A phenylalanine in a helix near the target's C-terminus, bearing a large, nonpolar aromatic side chain, was the most distinctive residue of the site examined here. The target was a transcriptional regulator of the AraC family from Pseudomonadota, possibly a single domain of it, and the site was largely helical. The binder was a nanobody of 115 residues. All structures, and the direction of every change in binding, were computational predictions that no measurement confirmed.

Target sequence: MAMQVARRLVVFVKRPGGQSQFSAALAAQTSAGGAFDGLHGWMASNLNGDLSVERLAEEARMSPRNFARRYVDEVGRTPAKTVSAMRLEAASRALAESRRPLKRIALDCGFGSEQNLRRAFVRSFGVLPLDYRERFASALR

Starting nanobody: EVQLVESGGGLVQTGDSLRLSCAASGSISDAFMVAWFRQAPGKQRELVARVIRGRLIDYADFAKVRFTISRDTAKQTVYLQMSSLRPEDTAVYYCAVSRLGLEYWGQGTQVTVSS

The predicted pose of the binder on its target:
Amino acid sequence: MAMQVARRLVVFVKRPGGQSQFSAALAAQTSAGGAFDGLHGWMASNLNGDLSVERLAEEARMSPRNFARRYVDEVGRTPAKTVSAMRLEAASRALAESRRPLKRIALDCGFGSEQNLRRAFVRSFGVLPLDYRERFASALR
Amino acid sequence: EVQLVESGGGLVQTGDSLRLSCAASGSISDAFMVAWFRQAPGKQRELVARVIRGRLIDYADFAKVRFTISRDTAKQTVYLQMSSLRPEDTAVYYCAVSRLGLEYWGQGTQVTVSS
Repeated sequence: MAMQVARRLVVFVKRPGGQSQFSAALAAQTSAGGAFDGLHGWMASNLNGDLSVERLAEEARMSPRNFARRYVDEVGRTPAKTVSAMRLEAASRALAESRRPLKRIALDCGFGSEQNLRRAFVRSFGVLPLDYRERFASALR
Repeated sequence: EVQLVESGGGLVQTGDSLRLSCAASGSISDAFMVAWFRQAPGKQRELVARVIRGRLIDYADFAKVRFTISRDTAKQTVYLQMSSLRPEDTAVYYCAVSRLGLEYWGQGTQVTVSS
């Protein structure tokens, strides 16, 4: 285990601001049968590839501007934020379910480097990836 | 996709207990994260408790002793048992589920704790 506890601090994910328009959009239930379900499935299968707005728009058969607008209207957040969340979820699963090295997980999940994976993990979970892996090991006891 | 509906909120007294429920219209068994958040008047939404991959449970510091998150995957329901309630717990409580990188949120249920 590479114990690089950069800070003792930690703990808590600070929830992004709840502007009333975002709160209203988030408070509304997500509609059944999202228009982008097929795109989301494709994204989840292509995490280590190009998931730029331009590439996603191409998959959705829309112009980038129309895609970005419709995506936020229907999904409630930007395509880039969804991509980041999907990549982080995949890395979290790989950390919990395998012994794969961080460098490999970072490449497989589309982070490009171990450093990028670490930064994303600290930002979202408040802990380093290997600390996360250890917490899962402890929770199994 | 998942639709979430919270219930069980209301007006209670300091020291009371209250159980919030969150009914999901879709499966939560394979959810990456199931969580409760709250938003007090004039404040930003904050995490109360979460279950990651069905096993790792995190609580906010204010919730560690007094609140318990649980779920019933057969009923597709998430619970938040709250005890020893205080006026600072007054907030709208939201259920959230993360699945395949997407976040689903309920409409919230109001909890008001009077002195």

Residues were numbered sequentially along each chain, not by an antibody convention. The starting nanobody could not be placed reliably on the target. It served as the first working design, and each step mutated the best design obtained up to that point.

## Step 1: R55V and D58M

In the variant carrying R55V and D58M, both in CDR2, predicted recognition of the target improved over the starting design. The nanobody now settled into a defined position, with Val55 against the target's Phe136 and Ala139, while Met58 made no lasting contact. A compact nonpolar side chain plausibly suited that patch better than a charged one, but the gain could not be assigned to either mutation alone. Both were carried forward.

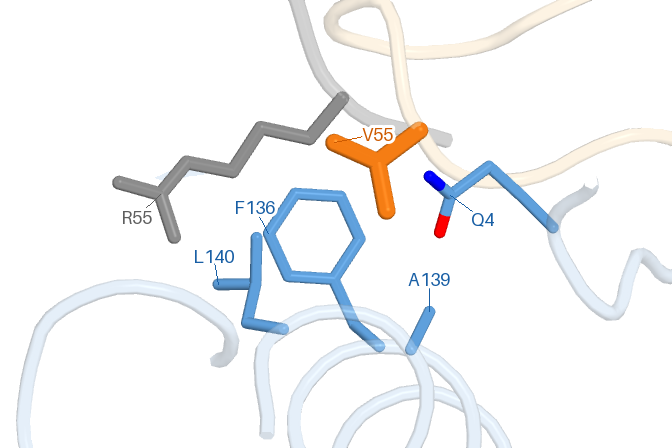
R55V near the target's Phe136, Ala139 and Leu140, with the old side chain in gray, the new one in orange and target residues in blue. Here and below, any dashes link polar atoms that lie close in one sampled model; a bond that most other predictions lack is treated as absent in the text.

## Step 2: R50H

When R50H was compared with the working design, the predicted advantage lay heavily with the working design. Arg50 in CDR2 had formed a hydrogen bond to the backbone of the target's Ser124, whereas the histidine variant had no dependable binding geometry. The shorter side chain probably could not reach that backbone. Arg50 was retained.

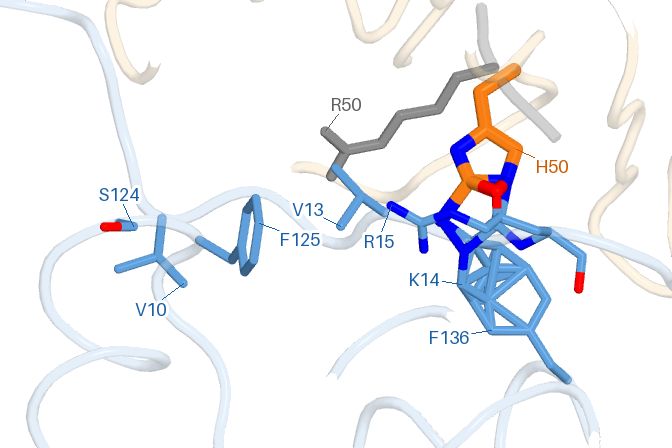
R50H near the target's Ser124 and Phe125.

## Step 3: S98Y

The S98Y variant was predicted to be a stronger binder than the working design. Neither serine nor tyrosine at this CDR3 position touched the target consistently, so direct contacts did not explain the gain. The nanobody adopted a different orientation, perhaps through an effect on its own loop. Tyr98 joined the working design.

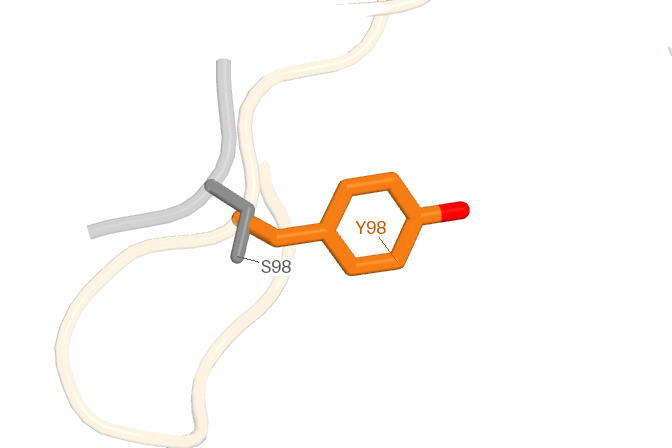
S98Y, with no target residue close enough to be drawn.

## Step 4: F32Y

With F32Y, predicted recognition of the target was far poorer than in the working design. Phe32 in CDR1 had rested against the target's Glu89, Ser92 and Phe125, and with tyrosine the complex could no longer be modelled with confidence. The only addition was a hydroxyl group, which suggested that this spot lacked either room or a hydrogen-bonding partner for it. The mutation was discarded.

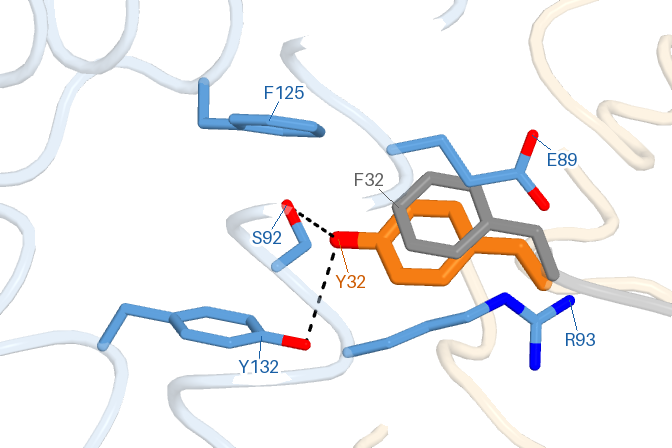
F32Y beside the target's Glu89, Ser92 and Phe125.

## Step 5: F32L and R50K

Setting F32L with R50K against the working design gave a large predicted advantage to the working design. The binder's Phe32 had lain against Glu89, Ser92 and Phe125, and its Arg50 had bonded to the Ser124 backbone while also touching Phe125. The variant had no well-defined position on the target. Leucine lacks the flat ring, and lysine keeps the charge without the guanidinium group, so either might have been responsible. Neither was kept.

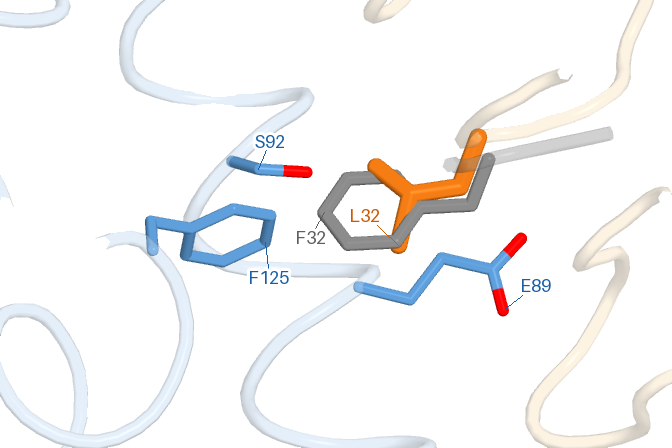
F32L beside the target's Glu89, Ser92 and Phe125.

## Step 6: L102I

The L102I variant was expected to be a much weaker binder than the working design. Leu102 in CDR3 had leaned on the target's His40, and the isoleucine variant could not be reliably positioned. These isomers are similarly hydrophobic, but isoleucine branches closer to the backbone, so the loss pointed to a requirement for shape. Leu102 stayed.

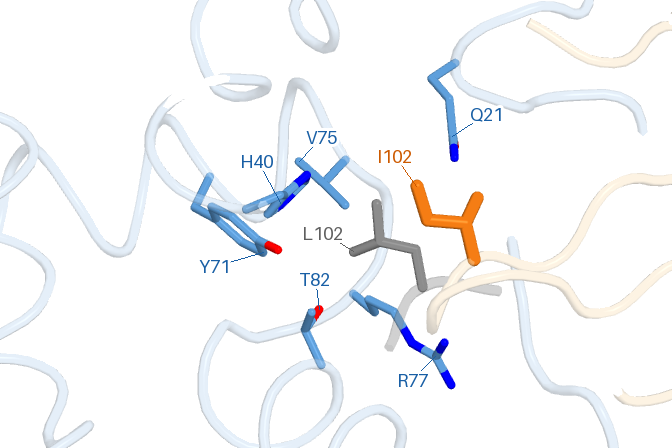
L102I near the target's His40, Tyr71 and Val75.

## Step 7: V55T

In the V55T variant, computed recognition was poorer than in the working design. Threonine met the same target residues as valine, Phe136, Ala139 and Leu140, although the nanobody moved somewhat. Since the two side chains are similar in shape, the likely cost was placing a hydroxyl against a nonpolar surface. Val55 was retained.

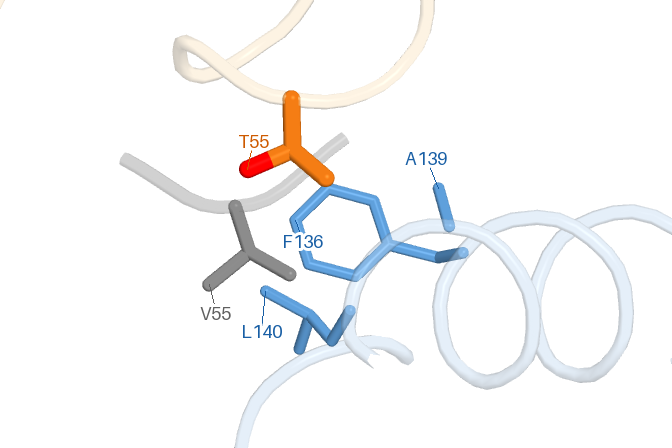
V55T against the target's Phe136, Ala139 and Leu140.

## Step 8: R53L

Between R53L and the working design, the predicted advantage went to the variant. Arg53 in CDR2 had lain against the target's Arg93 and Phe136 and formed a salt bridge with Glu97, but its charge sat close to the like charge of Arg93. Leucine gave up the salt bridge and kept the packing, and relief of the repulsion probably outweighed the loss. As the nanobody adjusted, the backbone of its Asp30 gained a hydrogen bond to Arg93, while its Arg50 ceased to rest on Phe125. R53L was carried forward.

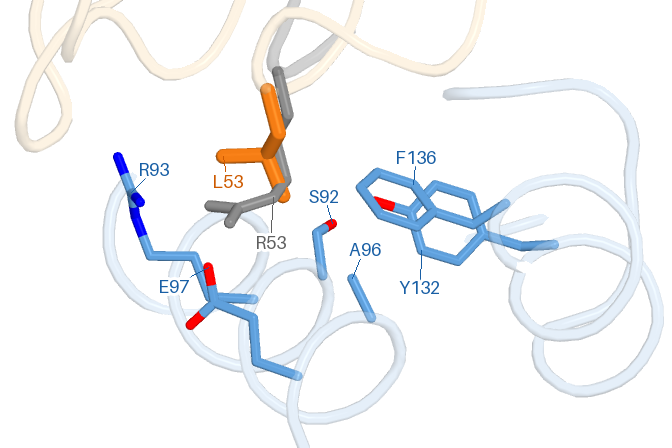
R53L among the target's Arg93, Glu97 and Phe136.

## Step 9: R50N

The R50N variant was predicted to bind more weakly than the working design. The nanobody remained on the target in an altered position, but Asn50 neither reproduced the hydrogen bond to the Ser124 backbone nor found another stable partner. As with histidine, the side chain was probably too short. Arg50 was again kept.

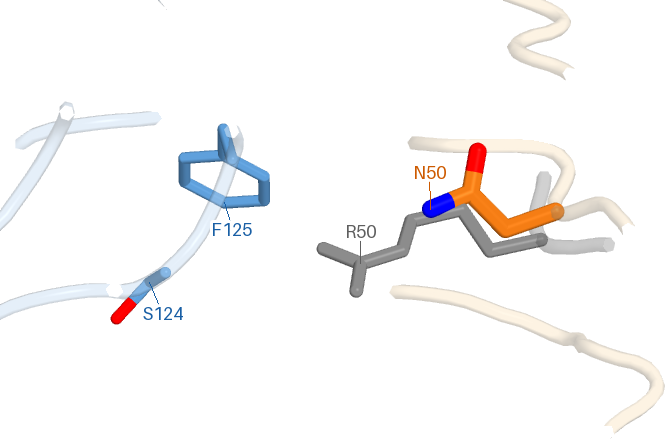
R50N near the target's Ser124 and Phe125.

## Step 10: L56F

With L56F, modelled recognition fell far below that of the working design. Like leucine, phenylalanine at this CDR2 position contacted the target's Tyr132, Arg135 and Phe136. However, the nanobody was displaced, and its Glu103 in CDR3 no longer lay against the target's Arg77. The bulkier ring appeared to be accommodated at the expense of the fit elsewhere, and it was not adopted.

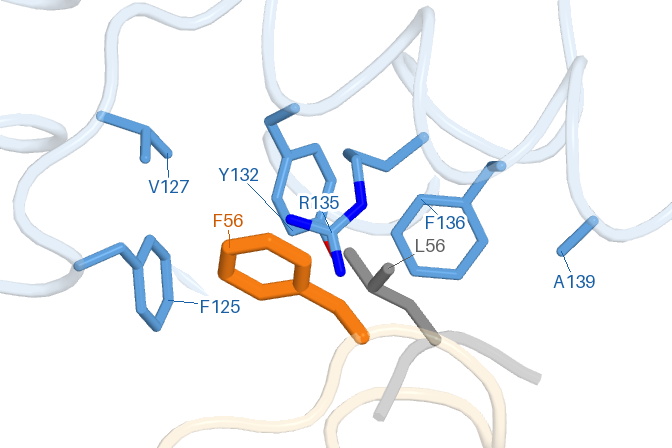
L56F against the target's Tyr132, Arg135 and Phe136.

## Step 11: G101Q

Comparing G101Q with the working design, the prediction strongly favored the working design. The backbone of Gly101 in CDR3 had formed hydrogen bonds with the target's Arg77 and Glu89, and no convincing complex emerged with glutamine. Glycine permits close approach and unusual backbone angles, either of which a side chain could have prevented. Gly101 remained.

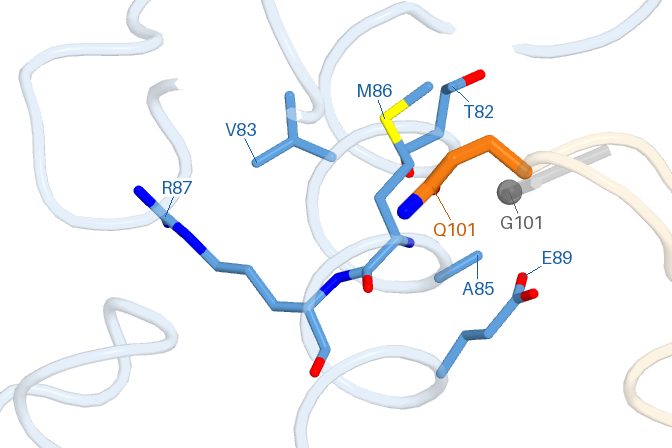
G101Q, laid onto the earlier design's pose, near the target's Thr82, Ala85, Met86 and Glu89.

## Step 12: L53E

The L53E variant was computed to be a weaker binder than the working design. Glutamate preserved the contacts with the target's Arg93 and Phe136 and added a salt bridge to Arg93, but it brought a negative charge close to Glu97. The nanobody shifted, and its Asp30 backbone lost the bond to Arg93. This mirrored the case of arginine: with opposite charges side by side on the target, either sign apparently met repulsion. Neutral Leu53 was kept.

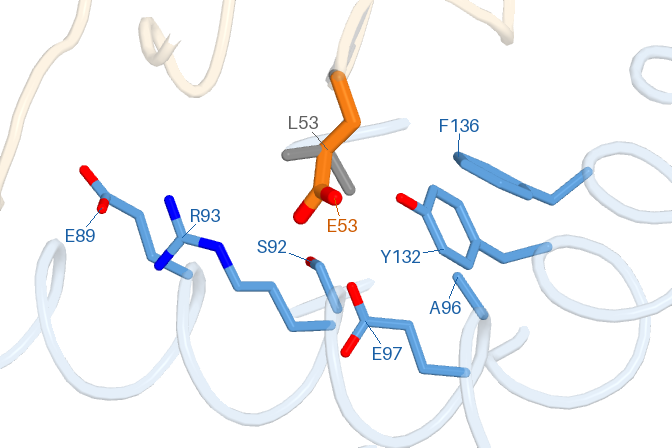
L53E among the target's Arg93, Glu97 and Phe136.

## Step 13: L102Q

In the L102Q variant, predicted recognition was much poorer than in the working design. Where leucine had contacted the target's His40, glutamine left the placement of the whole nanobody uncertain. Together with the isoleucine result, this suggested that both the nonpolar character and the shape of leucine mattered. The mutation was dropped.

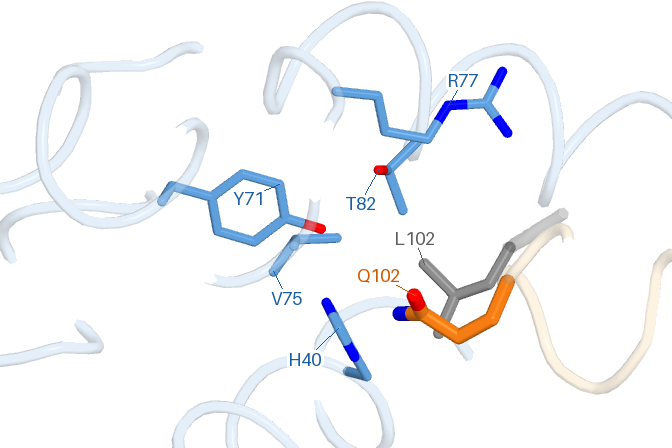
L102Q, laid onto the earlier design's pose, near the target's His40, Tyr71 and Val75.

## Step 14: D30N

For D30N against the working design, the computed advantage went to the working design by a wide margin. The backbone hydrogen bond from this CDR1 position to the target's Arg93 survived, but the nanobody moved and its Arg50 lost the bond to Ser124. The negative charge might have helped orient the loop near Arg93, although the local contacts did not account for so large a loss. Asp30 was retained.

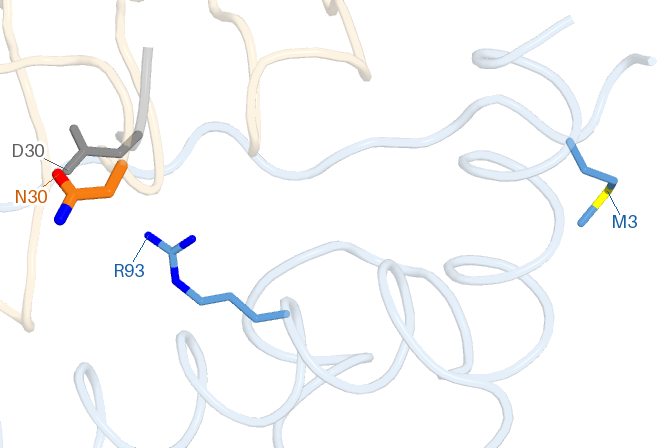
D30N near the target's Met3 and Arg93.

## Step 15: D30E and L53F

The variant combining D30E and L53F was predicted to be a far weaker binder than the working design. The binder's Asp30 and Leu53 had both engaged the target's Arg93, with Leu53 also touching Phe136, and the variant found no reliable arrangement. Both replacements were larger and might have crowded this region, but their effects could not be separated. Neither was carried forward.

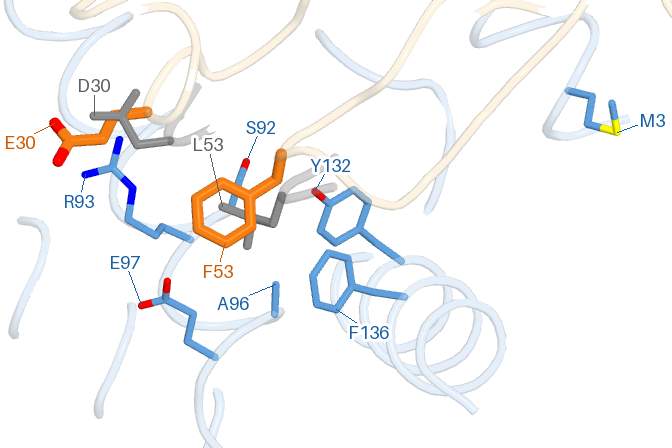
L53F and D30E near the target's Arg93, Glu97 and Phe136.

## Step 16: F32L and L56Y

With F32L and L56Y together, expected recognition was far poorer than in the working design. The binder's Phe32 had contacted Glu89, Ser92 and Phe125, and its Leu56 had contacted Tyr132, Arg135 and Phe136, but the variant's position could not be established. The result agreed with the earlier cost of a ring at position 56, yet F32L was never tested alone and neither mutation could be singled out. Both were discarded.

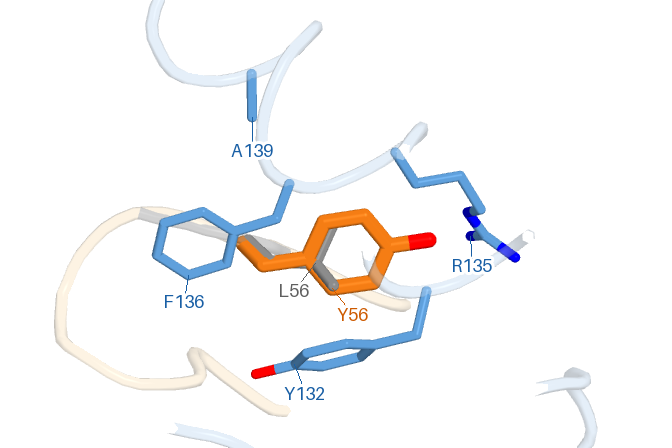
L56Y, laid onto the earlier design's pose, near the target's Tyr132, Arg135 and Phe136.

## The resulting design

The best design overall was that of step 8, carrying R53L, R55V, D58M and S98Y. It was predicted to bind far better than the starting nanobody, and its interface was modelled with confidence.

Final sequence: EVQLVESGGGLVQTGDSLRLSCAASGSISDAFMVAWFRQAPGKQRELVARVILGVLIMYADFAKVRFTISRDTAKQTVYLQMSSLRPEDTAVYYCAVYRLGLEYWGQGTQVTVSS

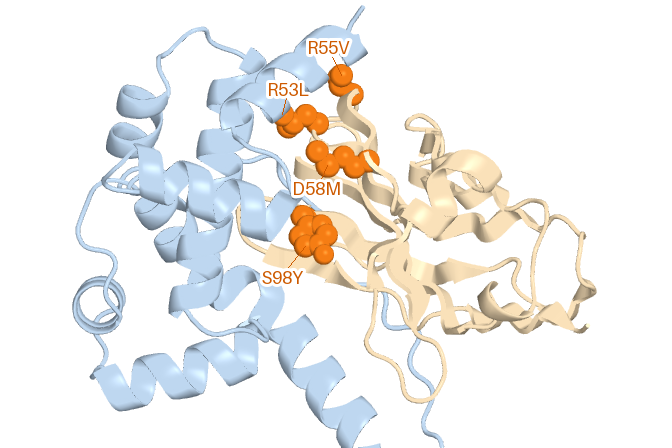
The whole final complex, with the target in pale blue, the binder in pale orange and the side chains that differ from the start as orange spheres.

## What the predictions favored

Around the target's Phe136, the predictions favored nonpolar CDR2 side chains of moderate size: Leu53 beside Arg93, Val55 against Ala139 and Leu140, and Leu56 against Tyr132 and Arg135. The binder's Ile52, never varied, extended this surface to Phe125 and Tyr132. In CDR1, they favored the unsubstituted ring of Phe32 against Glu89, Ser92 and Phe125, and aspartate at position 30, whose backbone bonded to Arg93. Position 50 was best served by arginine, long enough to reach the Ser124 backbone.

CDR3 held the target's Glu89 and Arg77 through backbone hydrogen bonds, from Leu100 to the former and Gly101 to both, and its untested Glu103 formed a salt bridge with Arg77. Here the predictions favored glycine at 101, leucine at 102 against His40 and, for reasons the contacts left open, tyrosine at 98.

They disfavored a charge of either sign at binder position 53, a hydroxyl at 32 or 55, an aromatic ring at 56, shorter side chains at 50, asparagine at 30, glutamine at 101, and isoleucine or glutamine at 102. Even conservative replacements carried large predicted costs, suggesting that this site required a close match of shape as well as chemistry.